Interviewer: What is the target, and where does the binder sit?

Designer: It is a bacterial protein containing a ribosomal RNA adenine methylase transferase N-terminal domain. The site spans helices near the start of the chain, a later helix, and a neighbouring stretch of strand and loop.

Interviewer: The target sequence is: MNRFHLWICRSVLWKAALRYRLLPRLLNNVNLGSDLIEVGPGPGLTTDILRKRFSRVTALEVDPVLAQKLKQRLRTTKVRVVQGDATAMPFKDNTFSGAVALTMLHHVPSSALQDRLLTEVYRVLQPGGTFAGTDNISNWLLTLIHLNDTLVAIDPATFSQRLQAAGFVGVKVTRTGRRFYFVATRPY

The starting minibinder, 91 residues long, is: DPKKFVKIFEKSFKKLVKILKKKGKKAIKKELKKFYDEVWSFVYDGKEPPSDDGFDFIYKQYEKDADIRPDDELDDLAFDVNFDVVYYISM

Structure prediction before any mutation:
Amino acid sequence: MNRFHLWICRSVLWKAALRYRLLPRLLNNVNLGSDLIEVGPGPGLTTDILRKRFSRVTALEVDPVLAQKLKQRLRTTKVRVVQGDATAMPFKDNTFSGAVALTMLHHVPSSALQDRLLTEVYRVLQPGGTFAGTDNISNWLLTLIHLNDTLVAIDPATFSQRLQAAGFVGVKVTRTGRRFYFVATRPY
Amino acid sequence: DPKKFVKIFEKSFKKLVKILKKKGKKAIKKELKKFYDEVWSFVYDGKEPPSDDGFDFIYKQYEKDADIRPDDELDDLAFDVNFDVVYYISM
Repeated sequence: MNRFHLWICRSVLWKAALRYRLLPRLLNNVNLGSDLIEVGPGPGLTTDILRKRFSRVTALEVDPVLAQKLKQRLRTTKVRVVQGDATAMPFKDNTFSGAVALTMLHHVPSSALQDRLLTEVYRVLQPGGTFAGTDNISNWLLTLIHLNDTLVAIDPATFSQRLQAAGFVGVKVTRTGRRFYFVATRPY
Repeated sequence: DPKKFVKIFEKSFKKLVKILKKKGKKAIKKELKKFYDEVWSFVYDGKEPPSDDGFDFIYKQYEKDADIRPDDELDDLAFDVNFDVVYYISM
């Protein structure tokens, strides 16, 4: 097995998912404004695309090793990489025009912590700001790739109520294929 | 070469969408096998898969997904099976 080609396949795979599925659904149908927070950027493949479309992108990553690697990789760009906990974000109220969370919510280790993350997104968004994202619905591949990793799956049937409980309005949760998509707005 | 793999993935995805829309969900097997073998060759330095077992597993999962997938989600179905091929081989 060629480890470099393996890395290329996974990187290309994720970029294809962003290009053909996630980004058209998240970006073409919602207004995220110009000052965006990305929650849980991981290796920053989404971040690489977002920084070309938004005037300011802040990437919040809890893992100090991933955050440092991403910060170093993006050092010549305008992206601000911040190491921090999304359930207690190191930002003031009413900071960002938009927020995105792509395939990261299921890594938050409990439903209660997921709900704290939702309230923190609400807090750091400006009034009228939009939160959009996507996550996987439970399936054979998701189970297989998380055998030794944290998986707290989101139930799309109840996720609207969880967003509303955090204070969001205009909540839409749409299932398609093996994913769901959501859009929610912090009221004015 | 990341650009070469991007072209392989995009070519297969577009062709699978056409087959799904024109011929139906059961008609993609040969084209999907071609993609499986191309991905295997890319990961394993030009080698062919040692057997059909990996592909047969993926195709069985595809059939289950396709049986429950609405006809207005065929682009998603094509993307998902190509995603599964790449991720499974790269595990």

What are the comparisons based on?

Designer: Every verdict on binding comes from a prediction of the interface, so structures and outcomes alike are computed, not measured.

Interviewer: The first round is F13H. What happens?

Designer: Predicted binding is stronger, and this becomes the baseline. In binder helix 1, Phe13 has no consistent target contact, while histidine grazes target Arg21. Binder Asp75 gains a salt bridge to that arginine as Asp80 loses one. These contacts don't clearly explain the gain.

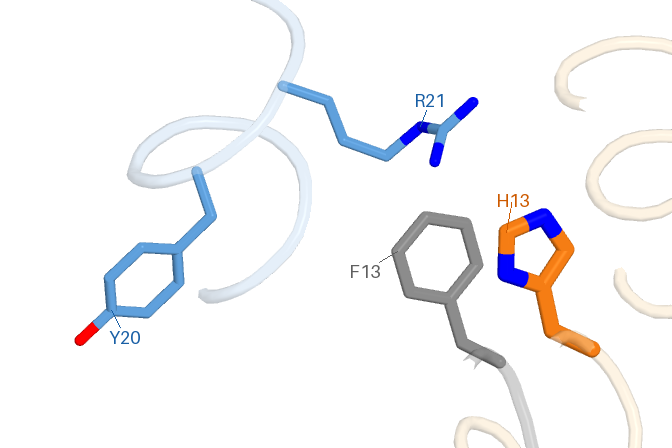
F13H near target Tyr20 and Arg21, with the old side chain gray, the new one orange and target residues blue. Each close-up shows one of several predicted models, with close polar atoms joined by dashes; only those that persist from model to model count as bonds in the text.

Interviewer: And H13E, at the same position?

Designer: It weakens predicted binding, so histidine stays. Glutamate forms a salt bridge with target Arg21, but binder Asp75 loses its own. The acids may be competing for one partner.

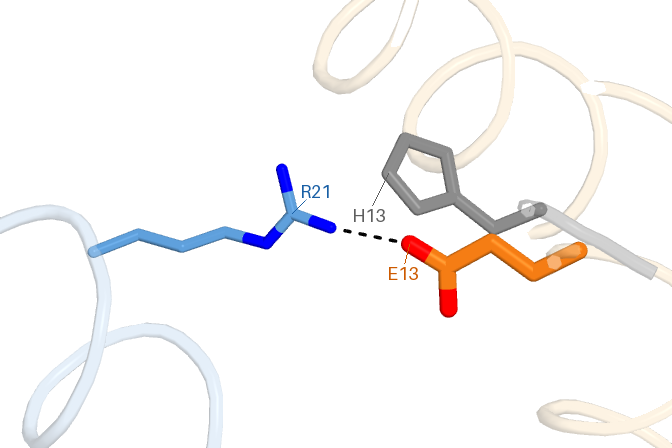
H13E beside target Arg21.

Interviewer: What about R69Y/F83L?

Designer: Predicted binding is far stronger, and both mutations join the baseline. In a binder loop, tyrosine keeps arginine's contact with target Gly177 while removing a positive charge near target Arg178. In helix 4, Phe83 rests against target Leu13 and Trp14, whereas leucine only brushes Trp14, Leu141, Arg178 and Arg179. Binder Asp80 also gains a salt bridge to target Arg179. Relief of repulsion is plausible, but neither mutation is tested alone.

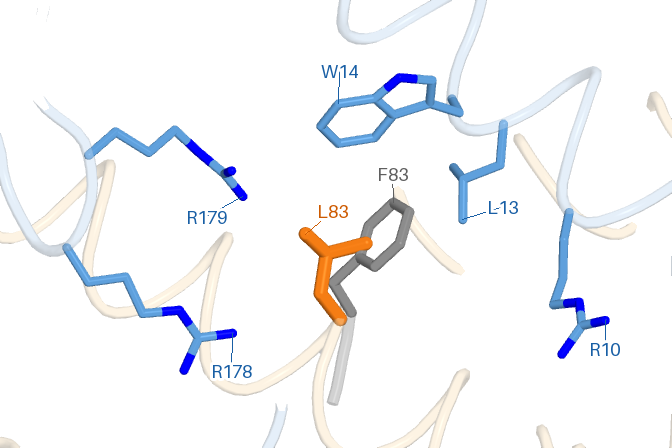
F83L with target Arg10, Leu13, Trp14, Arg178 and Arg179.

Interviewer: How does D76F/F79Q fare?

Designer: Much weaker binding is predicted, so the baseline stands. In binder helix 4, Asp76 forms salt bridges with target Arg21 and Arg25, which phenylalanine trades for packing against Arg21 and Leu22. Binder Phe79 lies against target Ala17 and Arg21, while glutamine keeps only Arg21. Lost charge pairing and lost nonpolar contact could both contribute.

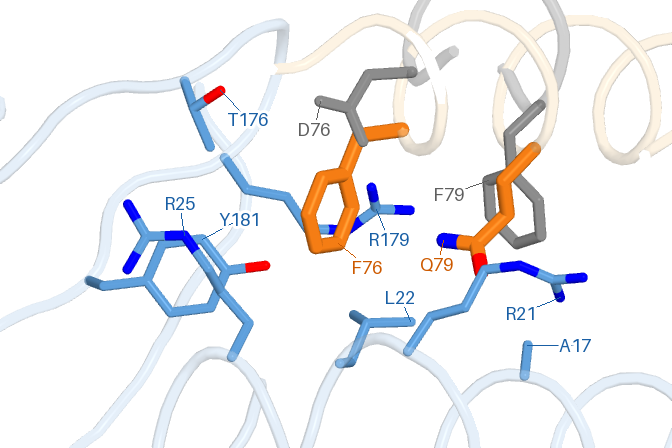
D76F/F79Q with target Ala17, Arg21, Leu22, Arg25, Thr176, Arg179 and Tyr181.

Interviewer: What does D84G/Y87T do?

Designer: It makes predicted binding far weaker and is dropped. Binder Asp84 lies against target Trp140 and pairs with Arg178, but glycine merely skims Trp140 and Leu141. Binder Tyr87 reaches target Arg10 and Leu141, and threonine only the latter. Glycine may also loosen helix 4, though the pair's effects can't be separated.

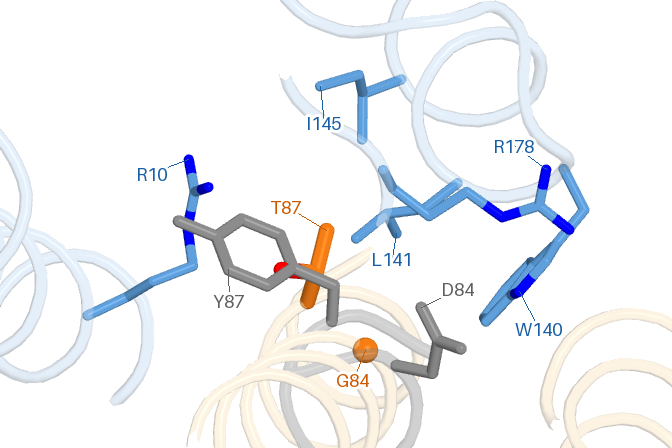
D84G/Y87T with target Arg10, Trp140, Leu141, Ile145 and Arg178.

Interviewer: And the round with F9G/D76P?

Designer: Predicted binding is far weaker, and neither mutation is kept. In the baseline, binder Phe9 meets target Leu13, and binder Asp76 pairs with target Arg21 and Arg25. The variant can't be placed reliably on the target, so its contacts are unknown. Glycine and proline both tend to destabilize helices, which may add to the cost of losing those side chains.

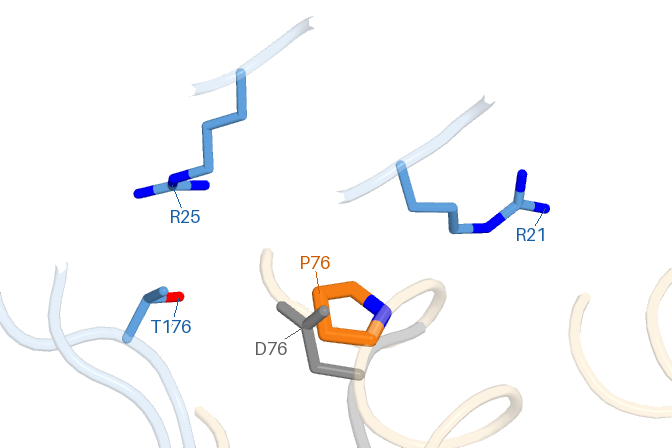
D76P with target Arg21, Arg25 and Thr176.

Interviewer: What comes of I68D/M91I?

Designer: The prediction is weaker binding, so the baseline holds. Ile68, in binder helix 3, lightly touches target Arg175, while aspartate finds no lasting partner. At the binder's tail, Met91 contacts target Leu144 and Ile145, and isoleucine only Leu144. Its shorter reach may matter, but either mutation could be responsible.

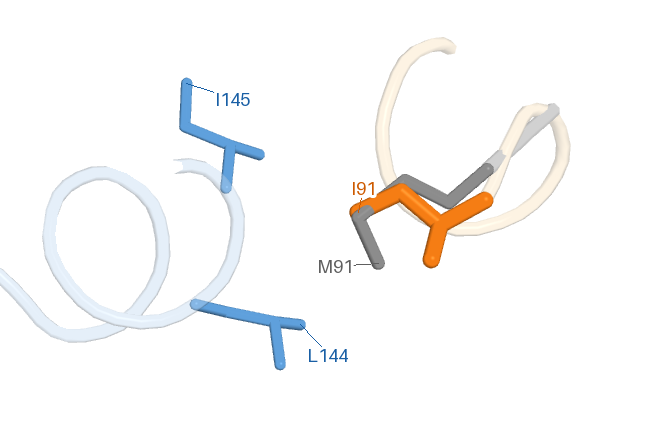
M91I beside target Leu144 and Ile145.

Interviewer: How about F5L/V43L?

Designer: Predicted binding strengthens, making this the new baseline. In binder helix 1, Leu5 keeps phenylalanine's contact with target Cys9 but loses Leu13. In helix 2, Val43's backbone hydrogen bond to target Met1 gives way to leucine packing against target Leu6 and Cys9. Together, the new leucines may fit this nonpolar patch better.

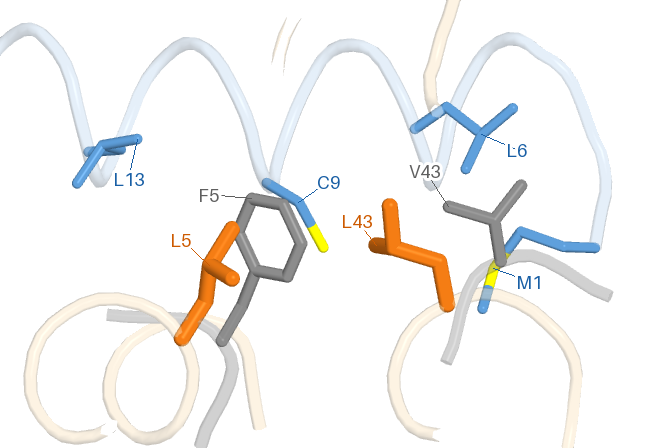
F5L/V43L with target Met1, Leu6, Cys9 and Leu13.

Interviewer: What is the result for F79Y?

Designer: Binding is predicted to be weaker, so phenylalanine remains. Both rings sit against target Ala17 and Arg21, so the contacts don't explain it. Perhaps the added hydroxyl is costly to shield from water.

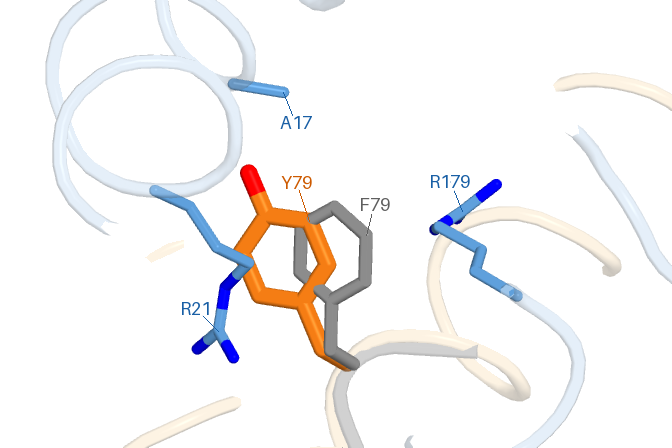
F79Y with target Ala17, Arg21 and Arg179.

Interviewer: And V6E/S90M?

Designer: That pair greatly weakens predicted binding and is set aside. Val6, in binder helix 1, nestles against target Val12, Leu13 and Ala16, while glutamate retains only Ala16. In helix 4, Ser90 contacts target Leu6 and Arg10, hydrogen bonding to the arginine through both backbone and side chain. Methionine keeps the packing without those bonds. Their loss and a charge on a nonpolar patch are both plausible costs.

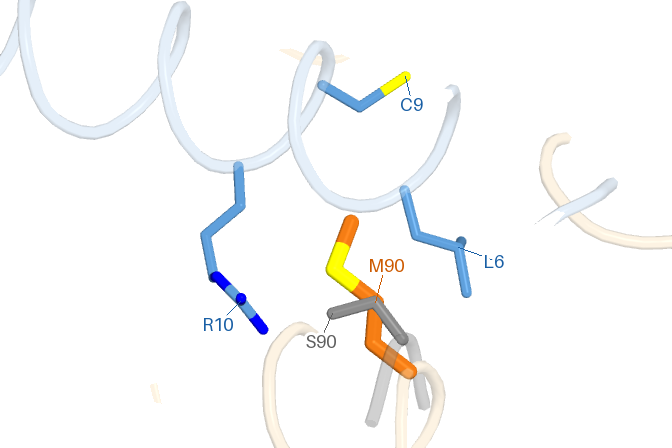
S90M with target Leu6, Cys9 and Arg10.

Interviewer: What does V6W do by itself?

Designer: Predicted binding is weaker, and valine stays. Tryptophan keeps target Leu13 and Ala16 and extends to Ala17 and Tyr20, but loses Val12. Fit seems to matter more here than reach.

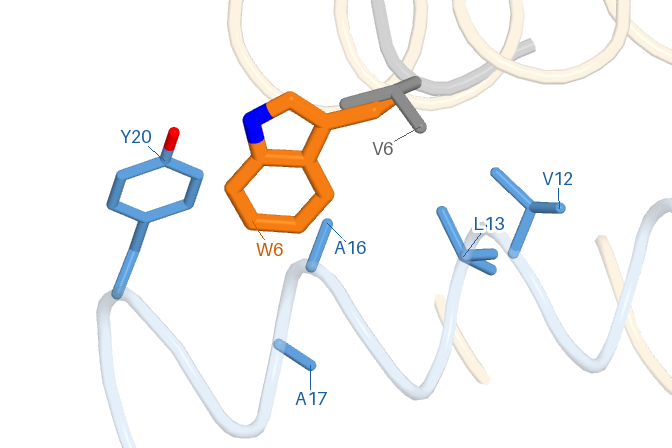
V6W with target Val12, Leu13, Ala16, Ala17 and Tyr20.

Interviewer: How does V6I/H13R compare?

Designer: Predicted binding is essentially unchanged, and the baseline is retained. Isoleucine, branched like valine, preserves the contacts with target Val12, Leu13 and Ala16. Arginine replaces histidine's light touch on target Arg21 with a nearby like charge. Both mutations may be tolerated, or their effects may cancel.

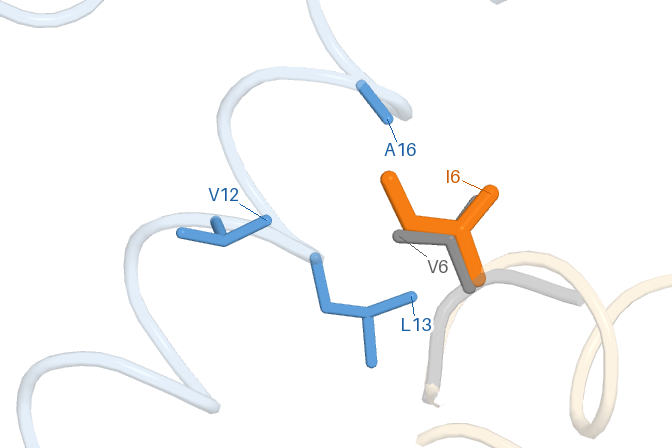
V6I with target Val12, Leu13 and Ala16.

Interviewer: What happens with P2F/M91Q?

Designer: It gives weaker predicted binding and isn't carried forward. At the start of binder helix 1, phenylalanine meets target Ile8, Cys9 and Val12, just as proline does. Glutamine gives up methionine's packing against target Leu144 and Ile145 and only grazes Arg10. That lost nonpolar contact is a possible cause, though it isn't isolated.

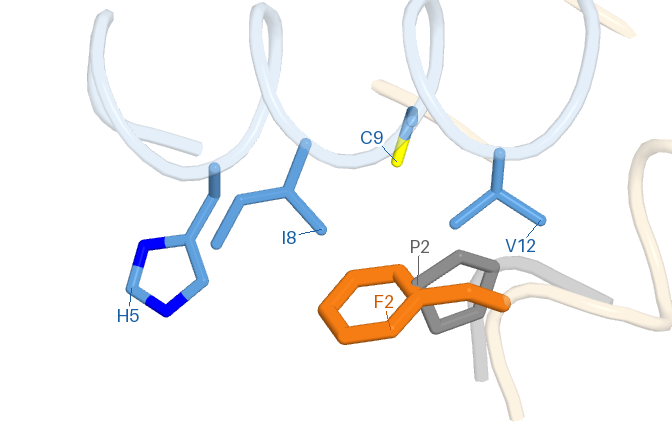
P2F with target His5, Ile8, Cys9 and Val12.

Interviewer: And the round with V86L/S90Y?

Designer: Predicted binding is much weaker, so both are dropped. In binder helix 4, Val86 sits against target Leu13, which leucine hardly touches. Tyrosine loses serine's contacts with target Leu6 and Arg10, hydrogen bonds included, and meets Phe4 instead. The binder shifts, and its Pro2 and Val6 lose some packing. The extra bulk may not fit the original arrangement.

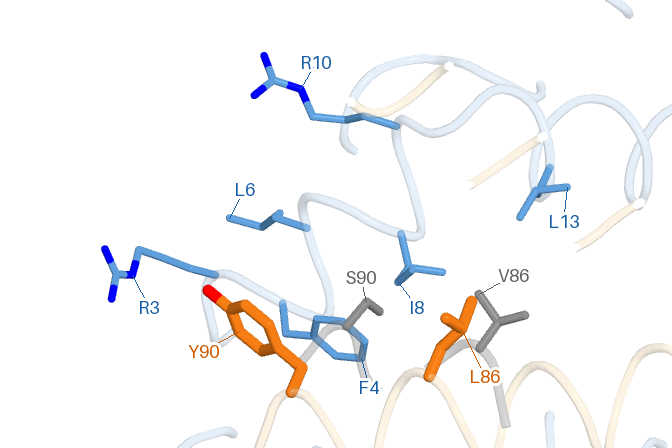
V86L/S90Y with target Arg3, Phe4, Leu6, Ile8, Arg10 and Leu13.

Interviewer: What about D84V?

Designer: Far weaker binding is predicted, so aspartate stays. In the baseline, binder Asp84 rests against target Trp140, hydrogen bonds to it and forms a salt bridge with target Arg178. Valine's side chain can make neither polar interaction, and the variant has no dependable modelled position. Along with D84G/Y87T, this suggests the aspartate is an anchor.

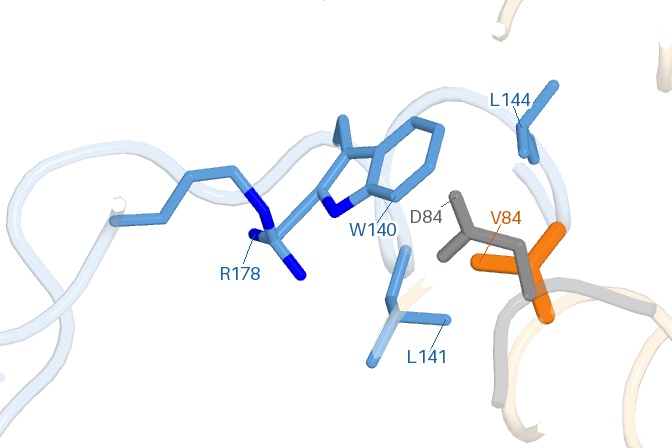
D84V with target Trp140, Leu141, Leu144 and Arg178.

Interviewer: Which design is best overall?

Designer: The one carrying F5L/F13H/V43L/R69Y/F83L. Its predicted binding is far stronger than the start's, and its interface is modelled with confidence. Its sequence is: DPKKLVKIFEKSHKKLVKILKKKGKKAIKKELKKFYDEVWSFLYDGKEPPSDDGFDFIYKQYEKDADIYPDDELDDLAFDVNLDVVYYISM

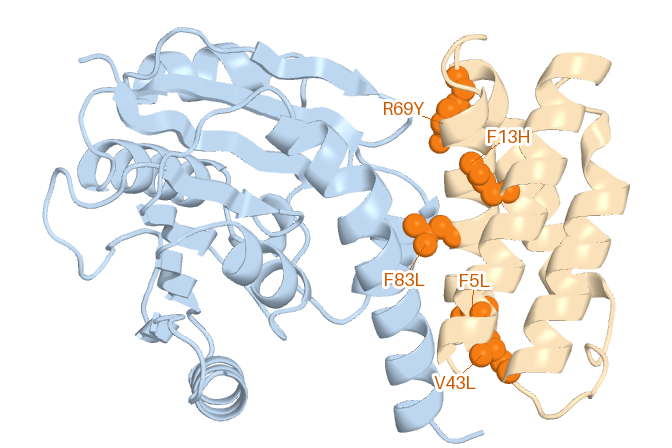
The whole final complex, with the target pale blue, the binder pale orange and side chains that differ from the start as orange spheres.

Interviewer: So what does this target want from a binder?

Designer: The predictions favor acids along binder helix 4 facing the target's arginines: Asp75 and Asp76 toward the Arg21 and Arg25 patch, and Asp80 and Asp84 toward Arg178 and Arg179. Asp84 has the clearest individual support. Nearby, they favor binder His13, Phe79 over tyrosine, and Tyr69 together with Leu83.

Against the nonpolar face running from target Leu6 to Ala16, they favor moderately sized hydrophobic side chains: binder Leu5 with Leu43, and valine or perhaps isoleucine at position 6. Paired mutations also suggest keeping binder Phe9, Val86 and Tyr87, a small hydrogen-bonding Ser90 for target Arg10, and a long nonpolar Met91 for target Leu144 and Ile145.

The predictions argue against removing the helix 4 aspartates at 76 and 84, or placing glutamate at binder position 13 or tryptophan at 6. Less directly, they disfavor bulk at 90, positive charge beside target Arg178, and glycine or proline within the contacting helices.